The target is the nucleoid-associated protein DEF61_05395 from Bacillota. Its binding site combines a methionine-rich helix near the N-terminus with a helical region near the C-terminus, which carries several acidic side chains and leads to a terminal phenylalanine.

Target sequence: MNQMQQMLMQAQKMQRELKKAHEQLEKEEFKVSKSGMVEITMLGSRVLKSISIDKDALEADNKEMLEESISLAINEAIEKINKANDEIETKITGQQGMLF

The starting design is an 88-residue minibinder: MSLAEHQRRRRQLKQVLADFIVTLKAFQRRHRQYLAIRLAREGVAPGEARRQLQEFSRAARQQVADAEEGIERNFRRFEAEEEELKRQ

A model of the two together, with the target as the first chain:
């Protein structure tokens, strides 16, 4: 197998793997719960899919705590997504050195 | 390998590698967006946030430039192989 054939096969394999990883990440659900009061679900595409608030948490006295919990949950979900994207980028960077 | 087969594979490889560069740039753009959001959430001063985003962009451009240089180098070799096949 000559050098061009080997390079083509490796590049095609890498492209399929990266495309699959990217597509899977965009559809992946990232769920974060805070204080037993709030659960948010965010997709890897950063679309906020849902906010679920416990019925017992819907008290006027809980307004500020709920707002903080929602904010913290969204921020934590974003950090998890950032970490997942970093892993994909690290894989791309490592494979780039093998190709070129 | 025949000339026609060599030409077909060279064109195919060129397209696959071009697609890889597009993919790399898309991931870099998304990562920059995430960095900007993180810097804002952490309360990083606007001047420092701009500096970090500019440095990210510079490094990203260099990564693409390095990849493109490597691709060009390999394709110069493949073109030379193709010219040799033409003489057969």
């Amino acid at each position: 197998m000559n050098q061009m054939q080997q390079m083509l096969m490796q590049a095609q394999k890498m492209q399929r793997e990266l495309k699959k990883a990217h597509e899977q990440l965009e559809k992946e659900e990232f769920k974060v719960s805070k204080s037993g009061m709030v659960e948010i679900t965010m997709l890897g595409s950063r679309v906020l899919k849902s906010i679920s608030i416990d019925k017992d948490a819907l008290e006027a006295d809980n307004k500020e705590m709920l707002e903080e919990s929602i904010s913290l949950a969204i921020n934590e979900a974003i950090e998890k997504i950032n970490k997942a994207n970093d892993e994909i980028e690290t894989k791309i960077t490592g494979q780039q050195g093998m190709l070129f | 390998m025949s000339l026609a087969e060599h030409q077909r594979r060279r064109r195919q490889l060129k397209q696959v590698l071009a697609d890889f560069i597009v993919t790399l740039k898309a991931f870099q753009r998304r990562h920059r967006q995430y960095l900007a959001i993180r810097l804002a959430r952490e309360g990083v001063a606007p001047g420092e946030a701009r500096r970090q985003l500019q440095e990210f962009s510079r490094a990203a451009r260099q990564q693409v430039a390095d990849a493109e240089e490597g691709i060009e180098r390999n394709f110069r070799r493949f073109e030379a192989e193709e010219e040799e096949l033409k003489r057969q």

All structures and effects on binding described here are computed predictions, not laboratory measurements.

The binder meets the target with two helices. Its first helix runs from target Met4 and Leu8 at one end of the site to target Glu79 at the other, while its second lies against target Met4, Met7, Thr93, Gln96 and Phe100. Each round makes one mutation in the baseline, the best binder so far, and only an improvement is carried forward.

Round 1 tests Phe27Trp in the first helix, which is best thought of as neutral for predicted binding. Tryptophan rests against target His22, Ile88 and Ile92 just as phenylalanine does, so the larger ring finds no new partner. Phe27 stays.

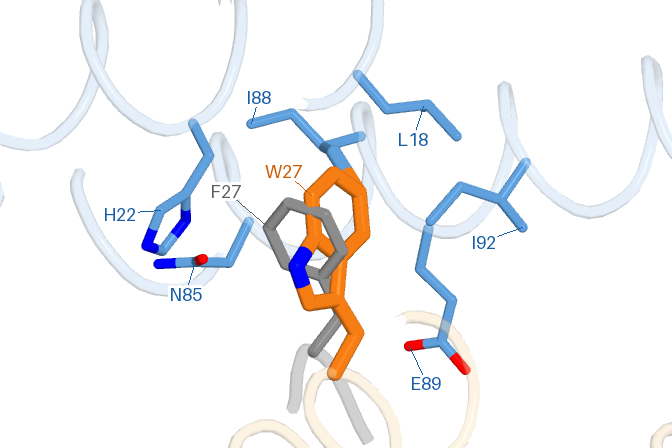
Phe27Trp, with the old side chain in gray, the new one in orange and target residues, including His22, Ile88 and Ile92, in blue. Here and below, any dashes link polar atoms that lie close in one sampled model; the description keeps to bonds found in a majority of the models.

With Phe27Ile in round 2, the binder is predicted to bind better. Isoleucine gives up the ring's partners and sits against target Glu89. Nearby, binder Arg30 forms a salt bridge to that glutamate and binder Leu24 meets target Thr93, although binder Phe20 loses target Leu18 and Ile92. The smaller hydrophobic side chain may let the helix settle differently against the C-terminal region. Ile27 enters the baseline.

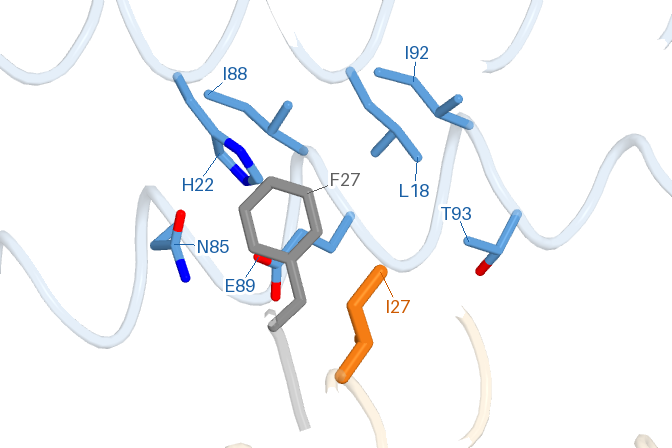
Phe27Ile among target His22, Ile88, Glu89, Ile92 and Thr93.

For Gln63Leu in round 3, predicted affinity falls below the baseline. Leucine at this second-helix position still touches target Gln96, but the backbone hydrogen bond to that residue disappears, as does one from binder Arg73 to the backbone of target Phe100. A polar amide appears to suit this spot better than a hydrocarbon.

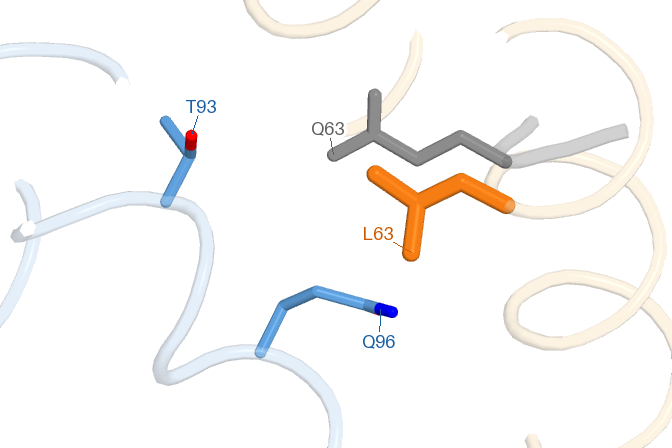
Gln63Leu beside target Thr93 and Gln96.

Round 4 introduces Phe78Lys, a large downgrade to predicted binding. In the baseline, this second-helix ring lies against target Gln3, Met4 and Met7. The variant cannot be placed reliably on the target, so its contacts are unknown. A charged side chain is probably a poor replacement for an aromatic face next to methionines.

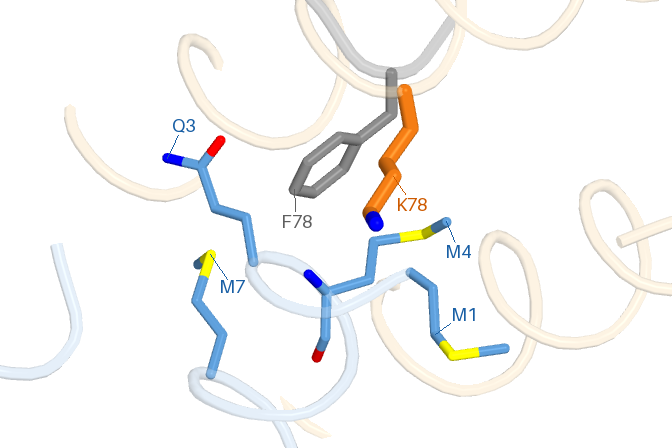
Phe78Lys, overlaid on the earlier design's pose, with target Gln3, Met4 and Met7.

With His31Arg in round 5, the binder is expected to bind about as well as before. On the first helix, histidine's hydrogen bonds to target Asp86 and Glu89 give way to a salt bridge with Asp86, apparently an even exchange. Binder Arg73 again loses its bond to target Phe100, suggesting that this bond matters little. His31 stays.

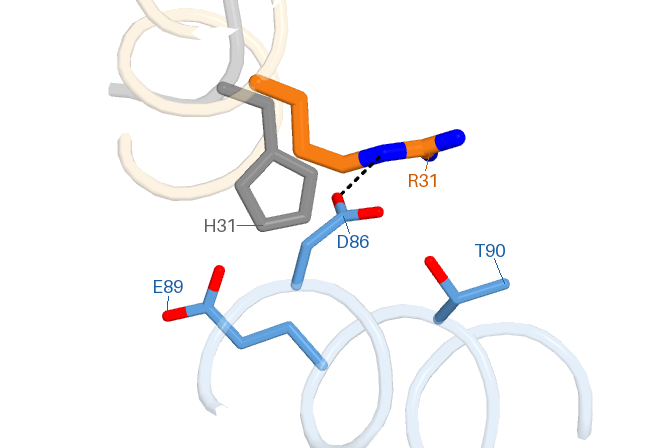
His31Arg facing target Asp86, Glu89 and Thr90.

Arg38Tyr, in round 6, diminishes predicted affinity. This first-helix arginine only grazes target Glu79, and tyrosine finds no lasting partner. The bond from binder Arg73 is also lost. The contacts explain little here, though a positive charge near an acidic surface may help at a distance.

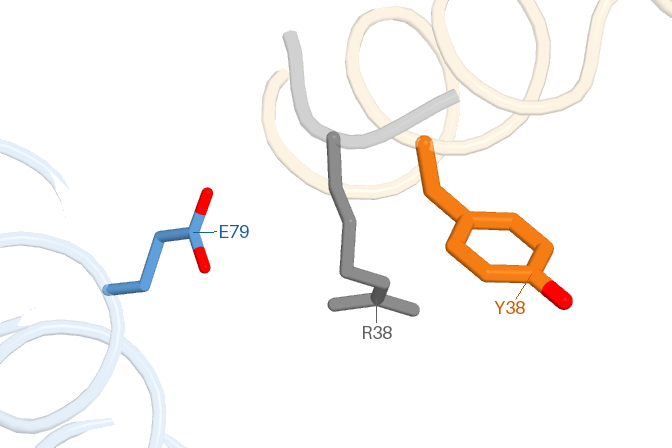
Arg38Tyr near target Glu79.

Round 7 brings Ala67Ile, which counts as a downgrade to modelled binding. Both side chains reach target Phe100 from the second helix, but the variant loses the backbone hydrogen bonds linking binder Gln63 to target Gln96 and binder Arg73 to target Phe100. The added bulk may push the target's tail out of position.

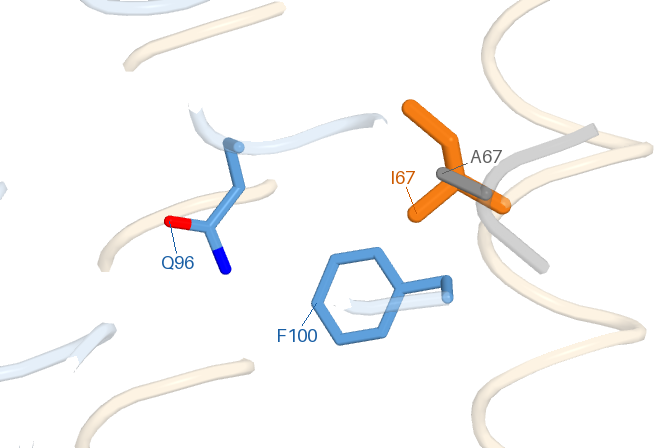
Ala67Ile beside target Gln96 and Phe100.

With His6Val in round 8, the binder is predicted to bind far worse. Histidine, near the start of the first helix, rests against target Met4, whereas valine touches target Met1 instead. A new contact between binder Val16 and target Gln12 does not compensate. The short, branched side chain seems unable to cover Met4 as a ring does.

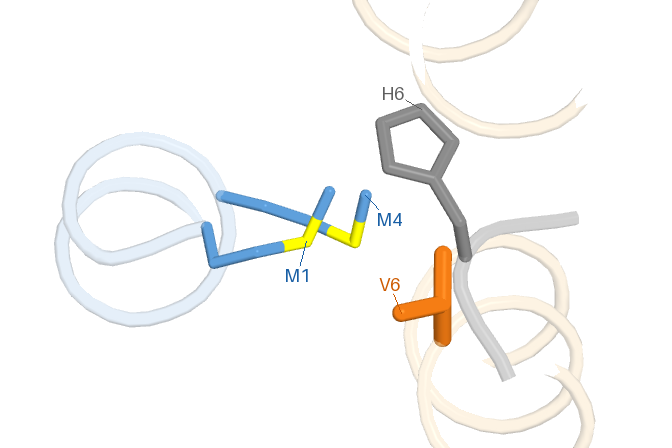
His6Val with target Met1 and Met4.

For Glu5Asp in round 9, predicted affinity is retained. Neither side chain at this first-helix position makes a persistent contact with the target, and the charge is unchanged, which fits the lack of effect. The baseline keeps Glu5.

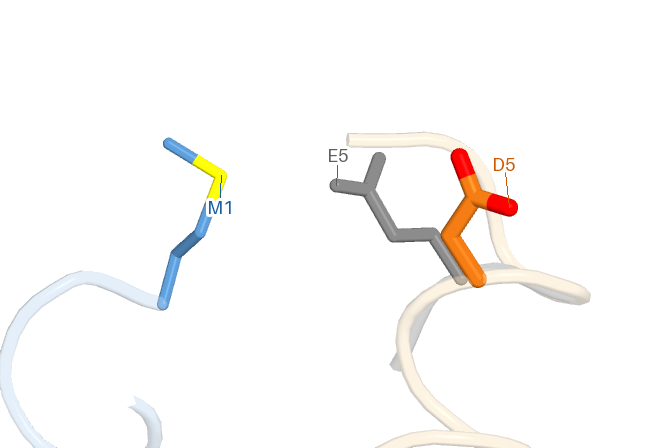
Glu5Asp shown with target Met1.

Round 10 tests Leu24Ile, a step down in predicted binding. Leucine, midway along the first helix, lies against target Thr93, while isoleucine only brushes target Gln96. Binder Phe20 gains target Leu99, but binder Gln63 loses its backbone hydrogen bond to Gln96. Since the two side chains are isomers, shape is the likely cause: leucine branches farther from the backbone.

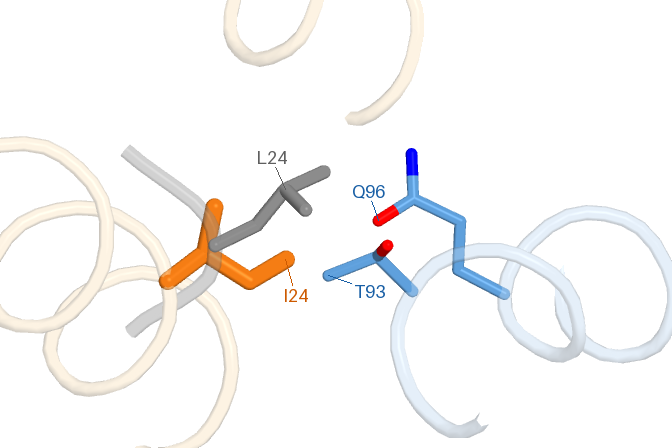
Leu24Ile next to target Thr93 and Gln96.

With Arg9Val in round 11, the binder is predicted to bind far better. Valine keeps this first-helix position in contact with target Met4. Elsewhere, binder Met1 reaches target Gln5 and binder Gln63 gains a hydrogen bond to the backbone of target Thr93, while the bond from binder Arg73 is lost. A compact nonpolar group plausibly suits the methionine better than a long, charged one, though the contacts do not fully explain the size of the gain. Val9 joins Ile27 in the baseline.

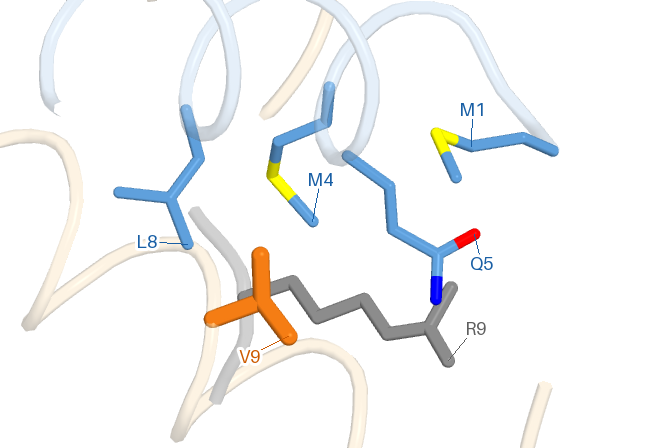
Arg9Val among target Met1, Met4, Gln5 and Leu8.

Tyr34His, in round 12, improves predicted affinity over the baseline. Histidine preserves tyrosine's contacts from the first helix to target Asn82 and Asp86 and adds a hydrogen bond to Asp86. The smaller ring probably places a donor at a better distance from the carboxylate. His34 is carried forward.

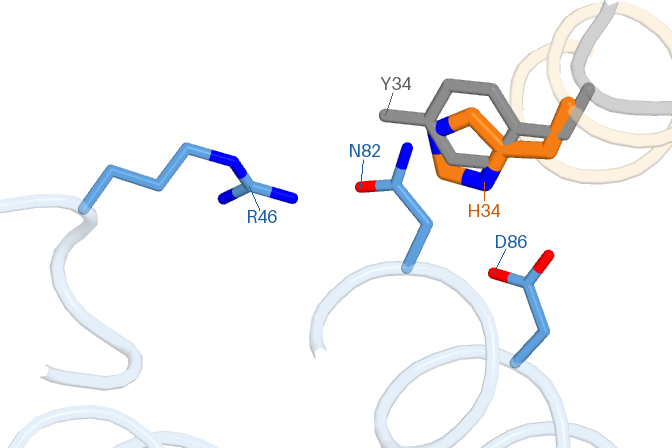
Tyr34His with target Arg46, Asn82 and Asp86.

Round 13 introduces Ile27Lys, a large downgrade to computed binding. In the current baseline, isoleucine touches target Leu18 as well as Glu89, and lysine keeps only the glutamate. Binder Leu24 loses target Thr93, binder Val16 loses target Leu8, and binder His31 loses its hydrogen bond to Glu89, while binder Val9 and Leu17 gain contacts. Despite the adjacent negative charge, this position appears to need a hydrophobic side chain.

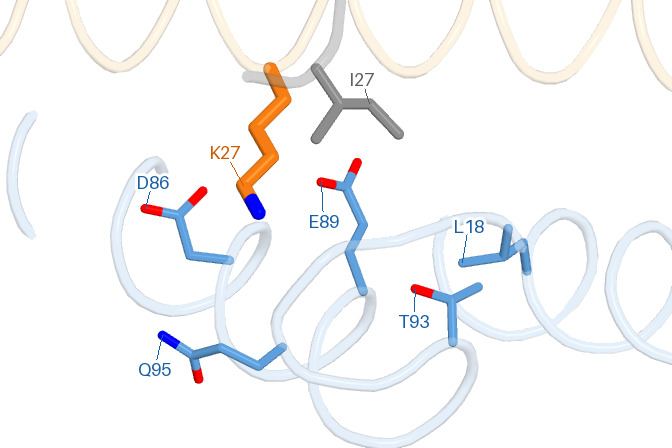
Ile27Lys among target Leu18, Asp86, Glu89 and Thr93.

With His31Arg tried again in round 14, the binder is predicted to bind worse. Arginine now lies against target Asp86 without a salt bridge and hydrogen bonds to target Thr90, replacing histidine's bonds to Asp86 and Glu89. Binder Gln63 also loses its bond to the backbone of target Thr93. The same mutation is neutral in round 5, before Val9 and His34 are present, so its effect seems to depend on the surrounding sequence.

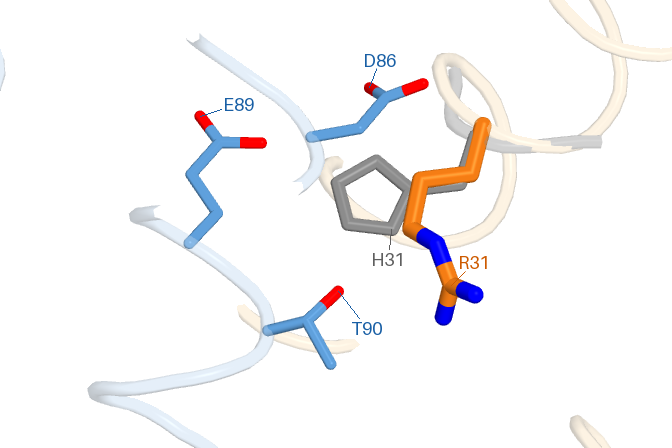
His31Arg beside target Asp86, Glu89 and Thr90.

For His31Val in round 15, predicted affinity holds at about the baseline level. Valine stays against target Asp86 without histidine's hydrogen bonds, and binder Phe20 picks up target Thr93. Those bonds therefore look dispensable, and their loss alone is unlikely to explain the previous round. His31 remains.

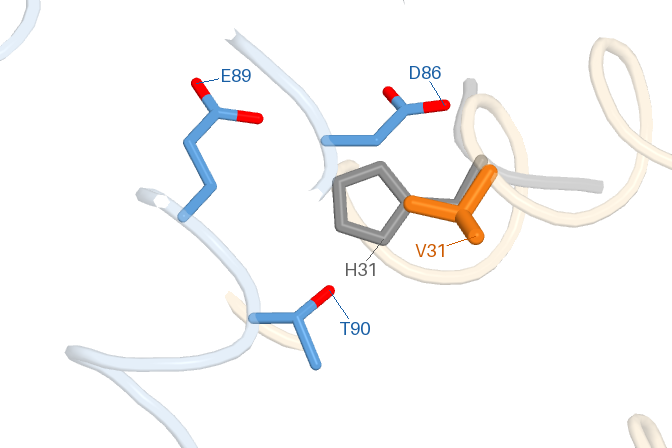
His31Val facing target Asp86, Glu89 and Thr90.

Round 16 tests His6Tyr, a neutral mutation for modelled binding. Tyrosine covers target Met4 as histidine does. Set beside the valine of round 8, this suggests that the position needs a side chain that reaches the methionine, and that either ring serves. His6 stays.

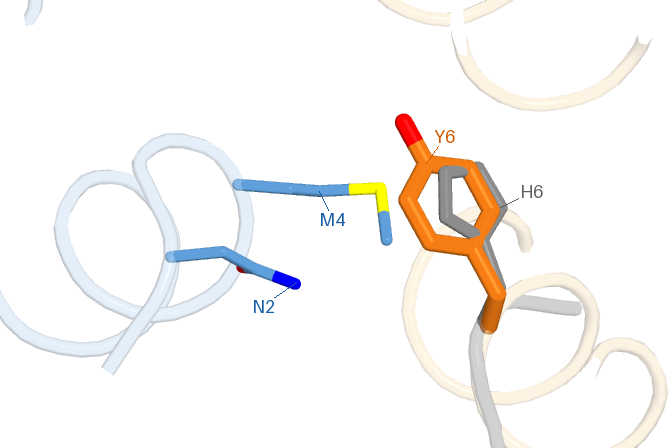
His6Tyr next to target Asn2 and Met4.

With Arg38Asn in round 17, the binder is expected to bind about the same, and Arg38 is kept. Asparagine, like arginine, makes only glancing contact with target Glu79. Positive charge thus seems unnecessary here, and the result for tyrosine in round 6 may instead reflect its bulky ring.

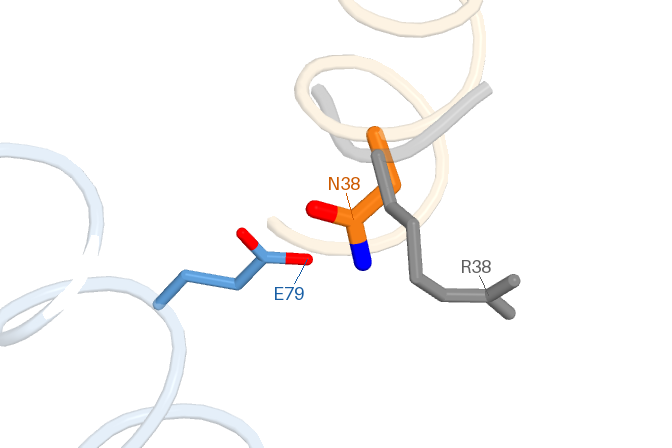
Arg38Asn near target Glu79.

Asp66Leu, in round 18, leaves predicted affinity about where it is. Both side chains merely skim target Gln96 from the second helix. Indifference to such different chemistry suggests a position at the rim of the interface, and the baseline is unchanged.

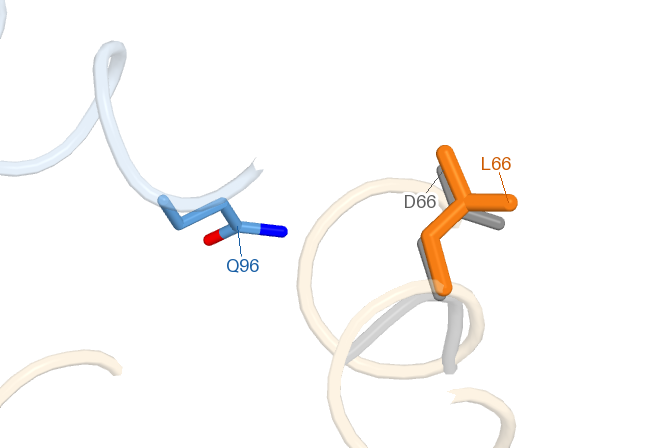
Asp66Leu near target Gln96.

Round 19 brings Val16Met, which can be regarded as neutral for predicted binding. Methionine keeps this first-helix position against target Leu8 and Ala11 and extends to target Gln12. The extra contact may be offset by the cost of ordering a flexible side chain. Val16 stays.

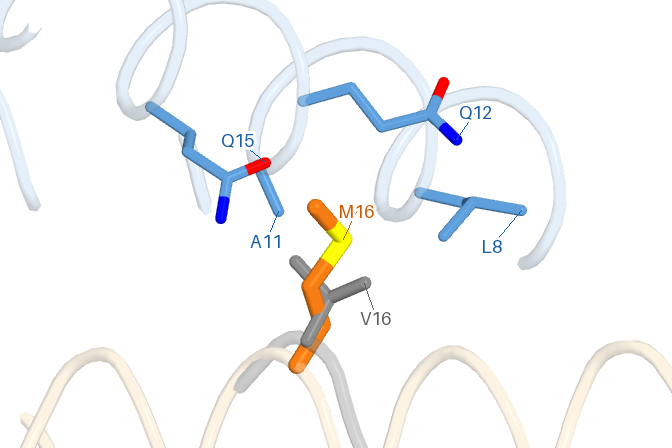
Val16Met among target Leu8, Ala11, Gln12 and Gln15.

The best design overall carries Arg9Val, Phe27Ile and Tyr34His. It is predicted to bind far better than the starting design, and its interface is modelled with confidence.

Final sequence: MSLAEHQRVRRQLKQVLADFIVTLKAIQRRHRQHLAIRLAREGVAPGEARRQLQEFSRAARQQVADAEEGIERNFRRFEAEEEELKRQ

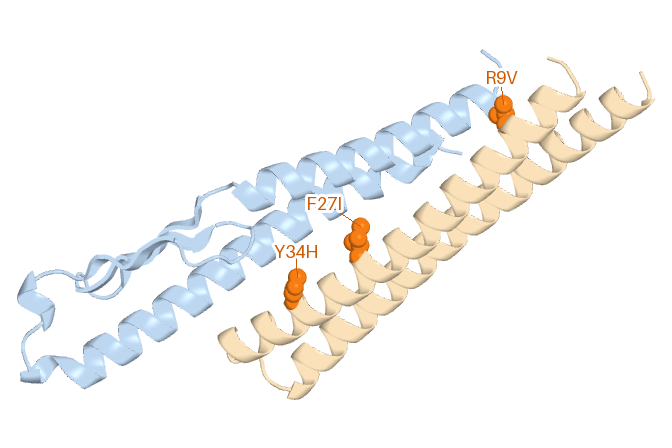
The whole final complex, with the target in pale blue, the binder in pale orange and the side chains that differ from the start as orange spheres.

Against the target's N-terminal helix, the predictions favor rings and nonpolar side chains covering Met4, Met7 and Leu8. On the binder, this means phenylalanine at 78, histidine or tyrosine at 6 and valine at 9, with valine or methionine acceptable at 16. In the middle of the interface they favor hydrophobic side chains of particular shapes: isoleucine at 27 against target Leu18 and Glu89, leucine at 24 against target Thr93, and a small alanine at 67 beside target Phe100.

Polar groups are favored at selected binder positions, namely glutamine at 63 for target Thr93 and Gln96, and histidine at 34 for target Asp86. Binder Arg30 and Arg41 form salt bridges to target Glu89 and Glu79, though no round tests their worth. Binder positions 5 and 66 tolerate the changes tried, as 31 does valine and 38 does asparagine. The largest predicted losses come from lysine at 27 or 78 and valine at 6. The predictions also disfavor isoleucine at 24 or 67, leucine at 63, tyrosine at 38 and, once Val9 and His34 are present, arginine at 31.